Interviewer: What is the target, and where does the nanobody sit?

Designer: It is a ferredoxin from Bacillota. The site spans loops and nearby helices and strands, mixing nonpolar and charged side chains. All structures and binding effects here are computed, not measured.

Interviewer: The target sequence is: MGKVLLVNHLRCVGCGTCEVVCSLVHEGICSPVLSRIRIVRHEKKGYHIPITCASCEKAPCIEACPMEAIQKDKETGGVILHQDQCIGCKQCIQSCPFGHINFNFEKGTAFKCDLCQGDPQCVKFCWTQAISFTSLDAAIDAKRQTFADRIMKELKQET

The starting nanobody is: QVQLVESGGGLVQAGGSLRLSCAASGYTSSIRNMGWFRQAPGKEREGVAAMLLREGTPLYADSVKGRFTISRDKGKNTVYLQMDSLKPEDTATYYCAAVTRTSPYYPKPHWGQGTQVTVSS

The two are predicted to dock like this:
């Protein structure tokens, strides 16, 4: 079982560094619209939520692809879209429950996170550590600890 | 194993039409879907159209919608690509592809040898 991207949106400040580095690594230009990871910004509530691939076990995008352009990588466990097999039908975009998969209208193909082949650059450049790359077991433990810390903070505020 | 043979390519004037065919042979009962890809000189291969053989559902790249039609011959594992309103930028080698299984790990399409389409201005 490979590593997954873990998002703690409470640490995200919306700086966009992950979008810049992701687009630079994958497309050679700093263009957030070509980034695989995208931040959804909730200005009124003050949240910034990075959205990326969940590395689904039974990935709906794999099931939806007519030419099997989307495959699991045995080395990383990541879900990889091979653009040279993509016909641009957009079925994968409609099937992703997280809205992660995007479309490049100039190339006529979909694109998505590939975990940078096991070396995710968005993690390396996230200075608030809102994005991490860890085993599933460690990700579960980290989410439990975050919840416990929030509860303890609320208890101290009440006293 | 699956073998794919394309035919129907050639030279045509801009605005003209061609019909490509792809005949599958070998272990054809395992074929789930078939599609067309193309590659112009100096460019990456790009997808054109796909046919979901069980449902008979066609899917198209944006660049060819309304101009190209993929169809099939139900009894023969043969797909066709009717190409209308051809433009010089459609010039490429056209490849047929077939996918035979839904493995999430490293599935590879079976590819044909390709047929040349040249659209003169």
């Amino acid at each position: 079982m490979g590593k997954v991207l873990l998002v703690n949106h409470l640490r995200c400040v919306g700086c966009g560094t992950c979008e810049v580095v992701c687009s630079l690594v994958h497309e050679g230009i700093c263009s957030p619209v070509l980034s695989r990871i995208r931040i959804v910004r909730h200005e009124k509530k003050g949240y910034h939520i990075p959205i990326t691939c969940a590395s689904c076990e039974k990935a709906p995008c794999i099931e939806a692809c007519p030419m099997e352009a989307i495959q699991k990588d045995k080395e990383t466990g990541g879900v990889i879209l091979h653009q040279d097999q993509c016909i641009g039908c957009k079925q994968c975009i409609q099937s992703c429950p997280f809205g992660h998969i995007n479309f490049n209208f100039e190339k006529g193909t979909a694109f998505k996170c590939d975990l940078c082949q096991g070396d995710p650059q968005c993690v390396k450049f996230c200075w608030t550590q809102a994005i991490s790359f860890t085993s599933l077991d460690a990700a579960i433990d980290a989410k439990r600890q975050t919840f416990a810390d929030r509860i303890m903070k609320e208890l101290k505020q009440e006293t | 194993q699956v073998q794919l043979v394309e035919s129907g390519g050639g030279l045509v004037q801009a605005g003209g039409s061609l019909r490509l065919s792809c005949a599958a042979s070998g272990y054809t009962s395992s074929i789930r879907n078939m599609g067309w890809f193309r590659q112009a000189p100096g460019k990456e291969r790009e997808g054109v159209a796909a046919m979901l053989l069980r449902e008979g559902t066609p899917l198209y790249a944006d660049s060819v919608k309304g101009r190209f039609t993929i169809s099939r011959d139900k009894g023969k594992n043969t797909v066709y690509l009717q190409m209308d309103s051809l433009k010089p930028e459609d010039t490429a080698t056209y490849y047929c592809a077939a996918v035979t299984r839904t493995s999430p790990y490293y599935p590879k399409p079976h590819w044909g040898q390709g047929t040349q389409v040249t659209v003169s201005s």

Numbering runs sequentially along each chain, without an antibody scheme, and the parent is the best design so far. What comes of the binder edits R to L at position 32, L to Y at 59 and V to T at 99?

Designer: They are expected to reduce affinity sharply. The parent's L59 rests on target P66, C89 and Q91, and its V99 on target M67 and E68. Added bulk or polarity may disturb these contacts, but no reliable pose emerges to show it.

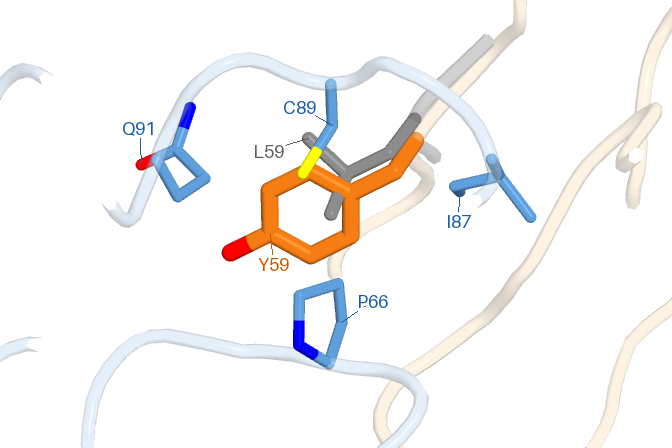
L to Y at position 59, old side chain gray and new orange, with target P66, I87, C89 and Q91 in blue. Each close-up shows one of several predicted models, with close polar atoms joined by dashes; the text follows the consensus of the predictions, so the two can differ.

Interviewer: What about R to K at position 32 with P to Y at 107?

Designer: A large reduction in affinity is expected. Binder R32 has no stable partner, whereas P107 lies against target E68 and Q71, its backbone hydrogen-bonding to Q71. Losing proline's rigidity may matter, though the new contacts are uncertain.

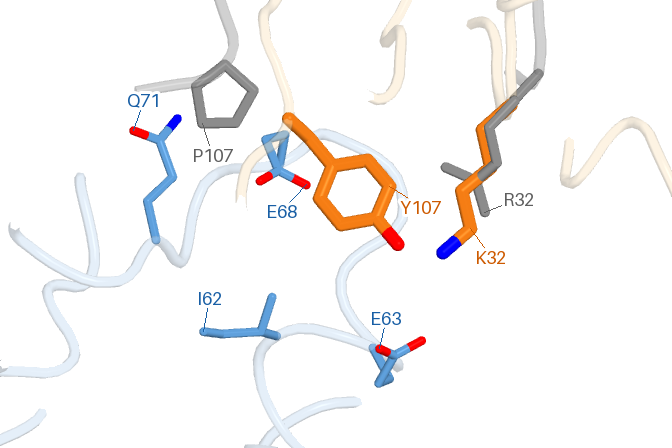
P to Y at position 107 and R to K at 32, with target I62, E63, E68 and Q71.

Interviewer: And Y to R at position 105 with Y to W at 106?

Designer: Predicted affinity is about unchanged, so the parent stays. Both tyrosines touch target K74, and Y105 also meets K72. Now arginine forms a salt bridge with target E75, and tryptophan covers Q71, D73, I80 and H82. Binder P104 loses its backbone hydrogen bond to target K72, perhaps offsetting those gains.

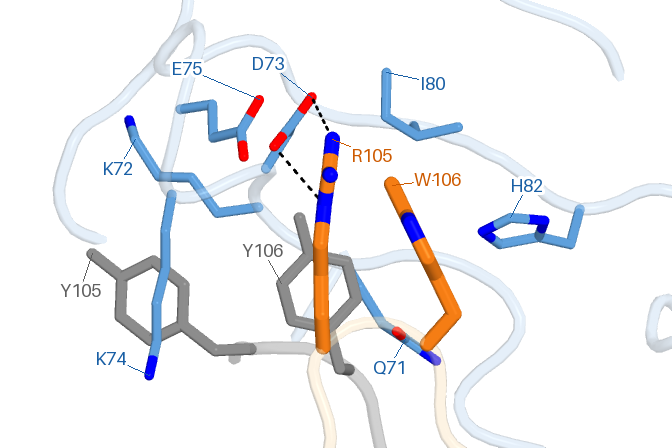
Y to R at position 105 and Y to W at 106, with target Q71, K74, E75 and H82.

Interviewer: M to Q at position 34, L to A at 52 and P to I at 107?

Designer: Together they are expected to reduce affinity greatly, and the pose is unresolved. In the parent, M34 grazes target M67, L52 sits on P66, and P107 meets E68 and Q71. Alanine may leave P66 uncovered, but any of the edits could be responsible.

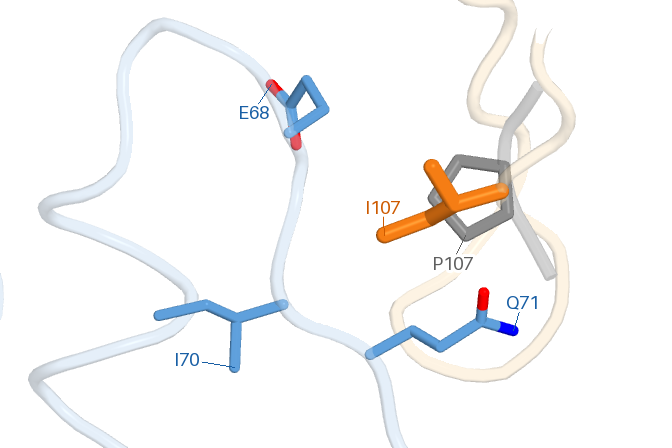
P to I at position 107, with target E68, I70 and Q71.

Interviewer: How about P to H at position 104, Y to H at 105 and P to Y at 107?

Designer: Expected affinity falls steeply. This stretch of the parent's CDR3 loop follows target E68, Q71, K72 and K74. Removing two prolines may loosen it, though the design cannot be placed reliably.

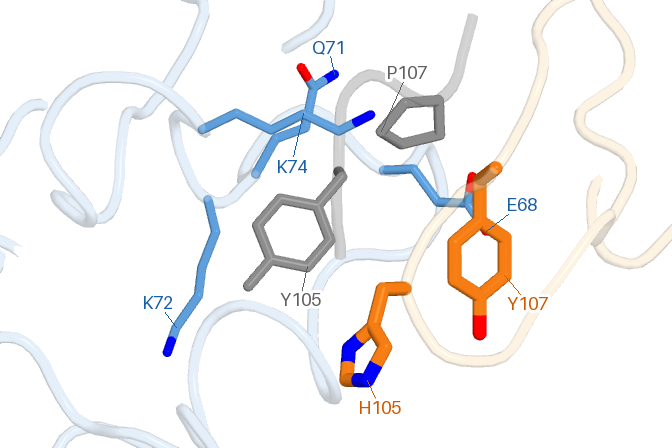
P to Y at position 107 and Y to H at 105, overlaid on the parent's pose, with target E68, Q71, K72 and K74.

Interviewer: Y to D at position 105 and P to F at 109?

Designer: This pair is expected to reduce affinity. Phenylalanine keeps proline's contact with target Q85 and adds M67, but aspartate gives up tyrosine's packing on K72 and K74. Binder P104 and Y106 lose contacts there too, which may outweigh the gain.

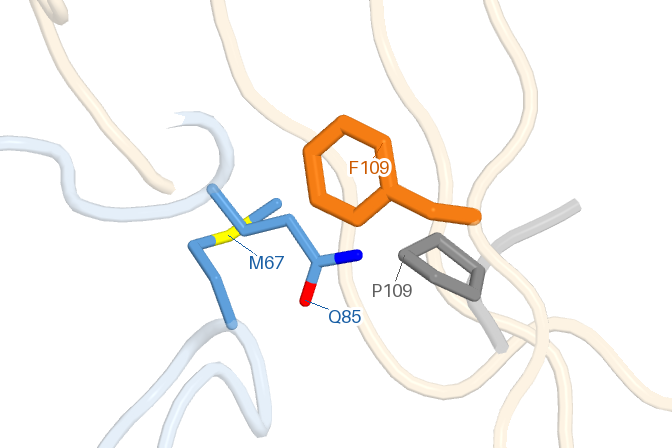
P to F at position 109, with target M67 and Q85.

Interviewer: What follows from R to Y at position 101, Y to M at 105 and Y to R at 106?

Designer: Much lower affinity is predicted. The parent's R101 only brushes target E68, while its tyrosines lie against K74. Arginine near that lysine could be repelled, but without a dependable pose this is conjecture.

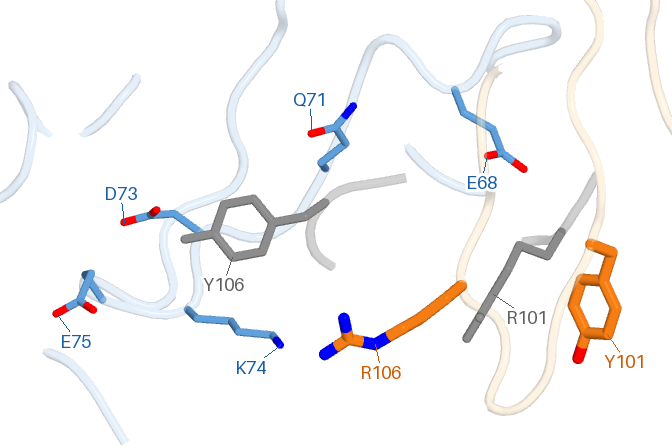
Y to R at position 106 and R to Y at 101, overlaid on the parent's pose, with target E68, Q71 and K74.

Interviewer: L to F at position 52 with P to Q at 104?

Designer: This design is expected to enhance affinity and becomes the parent. Like leucine, phenylalanine sits on target P66, and aromatic rings generally pair well with proline. Glutamine keeps the backbone hydrogen bond to target K72 and adds packing against I62. Either edit could supply the benefit.

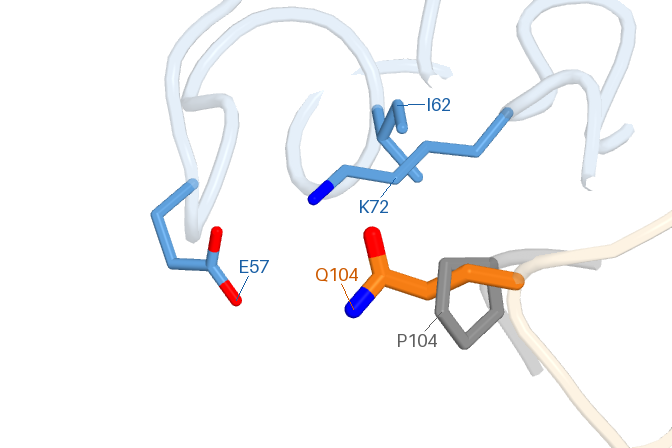
P to Q at position 104, with target E57, I62 and K72.

Interviewer: V to P at position 99 and Y to T at 105?

Designer: Enhanced affinity is expected, and both edits carry forward. Proline retains valine's contacts with target M67 and E68, possibly stiffening the loop. Threonine abandons tyrosine's packing on target K72, D73 and K74 and merely grazes Q71, while binder Q104 loses its backbone bond. The contacts alone don't explain the gain.

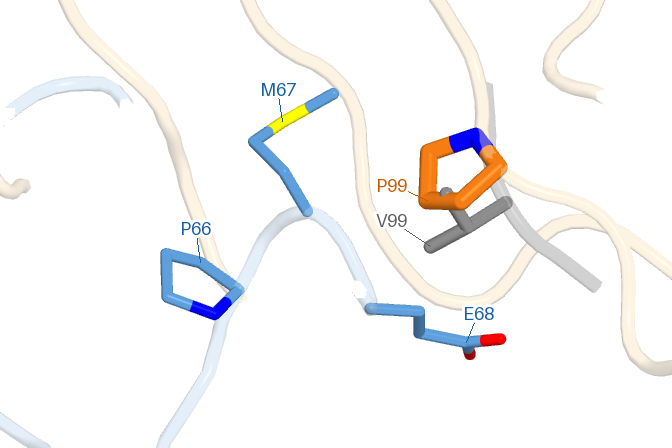
V to P at position 99, with target P66, M67 and E68.

Interviewer: And L to I at position 59 with T to I at 105?

Designer: They are expected to reduce affinity markedly, leaving no trustworthy pose. Binder T105 hardly reaches the target, but L59 fits against target P66, C89 and Q91. Isoleucine branches closer to the backbone and may fit less well.

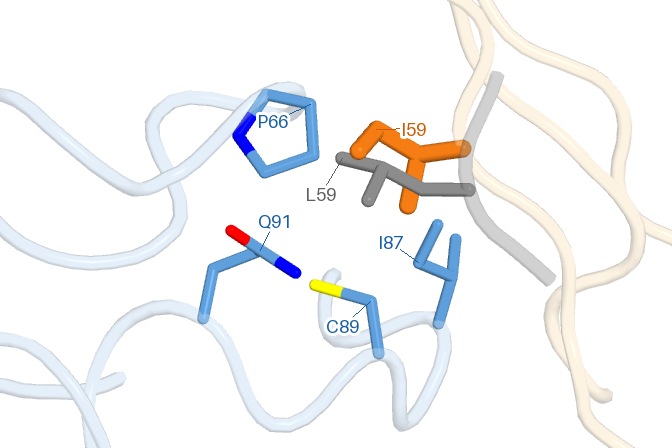
L to I at position 59, with target P66, I87, C89 and Q91.

Interviewer: A to V at position 97 and R to G at 101?

Designer: Expected affinity holds about level, and neither is kept. Valine turns a glancing contact with target M67 into packing. Glycine's backbone hydrogen-bonds to target E68, which arginine only brushes. However, the current parent's salt bridge from R32 to target E68 disappears, perhaps cancelling the benefit.

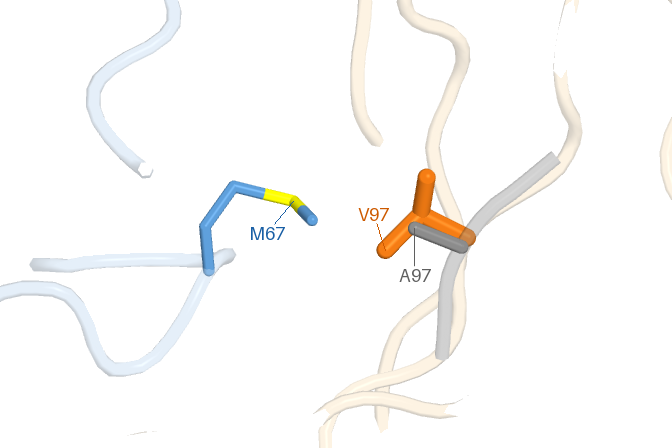
A to V at position 97, with target M67.

Interviewer: What of F to M at position 52, L to M at 59 and P to Y at 107?

Designer: The combination is expected to reduce affinity. Binder M59 keeps leucine's partners, and Y107 stays on target Q71 while adding backbone hydrogen bonds to Q71 and Q85. But the parent's F52 now covers target C65 and P66, whereas M52 reaches only P66, and binder A50 loses target I87. Thinner packing may be the cost.

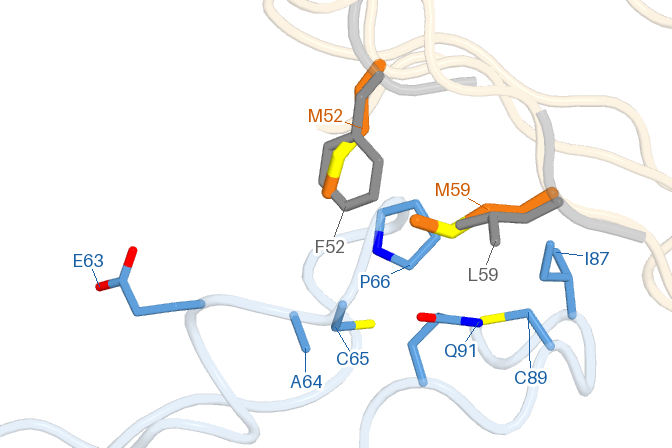
L to M at position 59 and F to M at 52, with target C65, P66, C89 and Q91.

Interviewer: A to P at position 97 with T to N at 105?

Designer: Predicted affinity drops far below the parent's, and the new contacts are unknown. The old residues only skim target M67 and Q71, respectively. Proline might instead distort the backbone leading into CDR3.

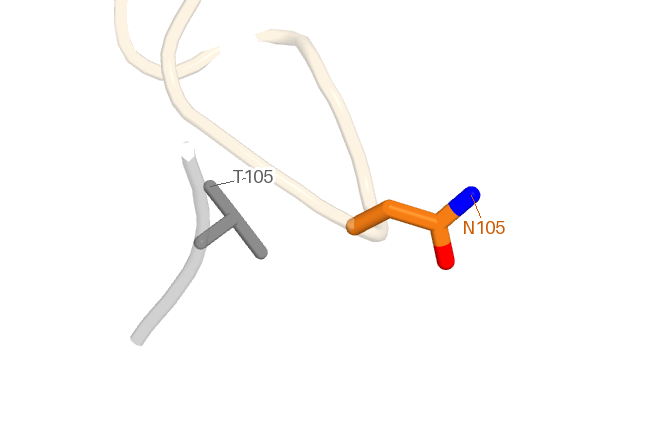
T to N at position 105, overlaid on the parent's pose, with no target residue near enough to draw.

Interviewer: P to Y at position 99 and Y to T at 106?

Designer: These are expected to reduce affinity severely. Binder P99 nestles against target M67 and E68, and Y106 now lies on Q71 and H82. Tyrosine may crowd the first spot and threonine underfill the second, though no clear pose confirms either.

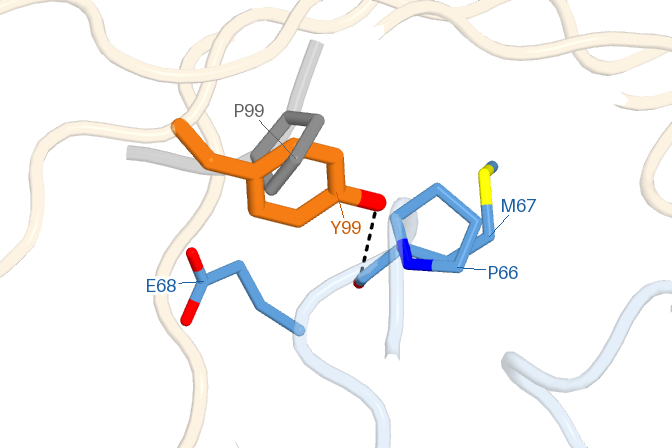
P to Y at position 99, with target P66, M67 and E68.

Interviewer: F to L at position 52 and P to F at 99?

Designer: Again a large reduction in affinity is expected, with placement uncertain. The replaced residues cover target C65 through E68. Leucine at 52 is tolerated in the starting design, so suspicion falls on the aromatic ring at 99.

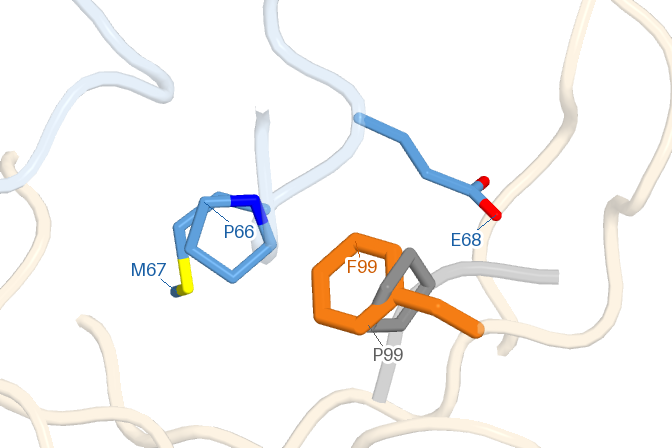
P to F at position 99, with target P66, M67 and E68.

Interviewer: How about M to V at position 34 and F to K at 52?

Designer: Little change in affinity is expected, so the parent remains. Either residue at 34 just grazes target M67. Lysine loses target C65 but keeps P66 and hydrogen-bonds to the backbones of E63 and A64, while binder Y106 gains target Q85. Polar contacts may compensate for the missing ring.

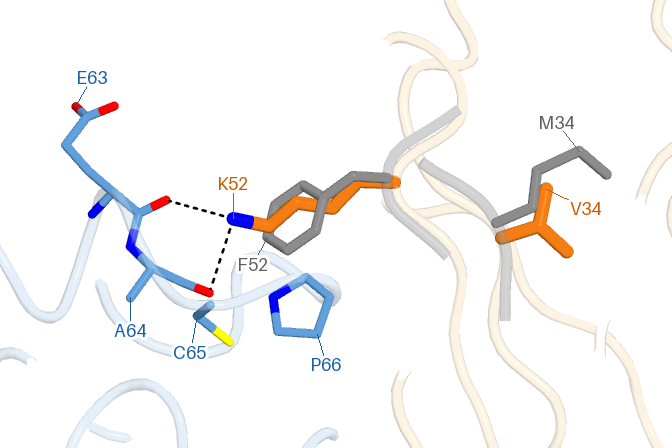
F to K at position 52 and M to V at 34, with target E63, A64, C65 and P66.

Interviewer: Y to R at position 106, P to H at 107 and P to L at 109?

Designer: They are expected to enhance affinity, and all are kept. Arginine leaves target Q71, stays against H82, hydrogen-bonds to H82 and Q85, and pairs its positive charge with D84. Histidine retains proline's packing on target Q71, adding a hydrogen bond to E68 and backbone bonds to Q71 and Q85. Leucine keeps target Q85 and reaches nonpolar M67, as binder F37 trades M67 for C86. No edit can take the credit alone.

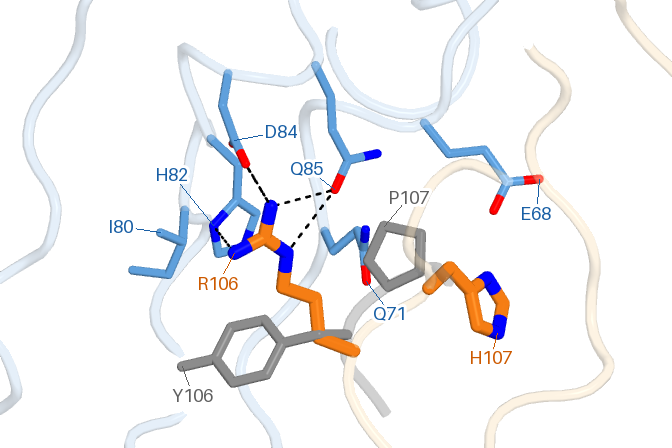
P to H at position 107 and Y to R at 106, with target E68, Q71, H82, D84 and Q85.

Interviewer: Which design is best overall?

Designer: That one, with predicted affinity far above the start. Its sequence is: QVQLVESGGGLVQAGGSLRLSCAASGYTSSIRNMGWFRQAPGKEREGVAAMFLREGTPLYADSVKGRFTISRDKGKNTVYLQMDSLKPEDTATYYCAAPTRTSQTRHKLHWGQGTQVTVSS

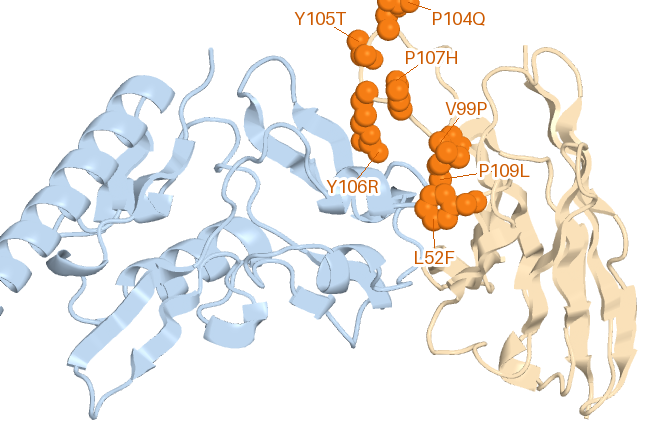
The final complex, target pale blue and binder pale orange, with side chains that differ from the start as orange spheres.

Interviewer: So what does this target want from a binder?

Designer: The predictions favor nonpolar cover over target P66, M67 and I87, supplied by binder F37, A50, F52, L59, P99 and L109. Position 52 seems to need a sizeable side chain, with lysine a possible alternative, while 99 suits compact proline.

Around that patch they favor matched polar partners: binder N33 bonding to the target's P66 backbone, acidic D62 facing target K90, basic R106 facing target D84, and H107 bonding to target E68, Q71 and Q85.

They discourage aromatics at 99, proline at 97, alanine at 52, and tyrosine or isoleucine at 59 or 107, although each appears only alongside other edits. Context matters, since arginine at 106 features in both a large predicted loss and the best design.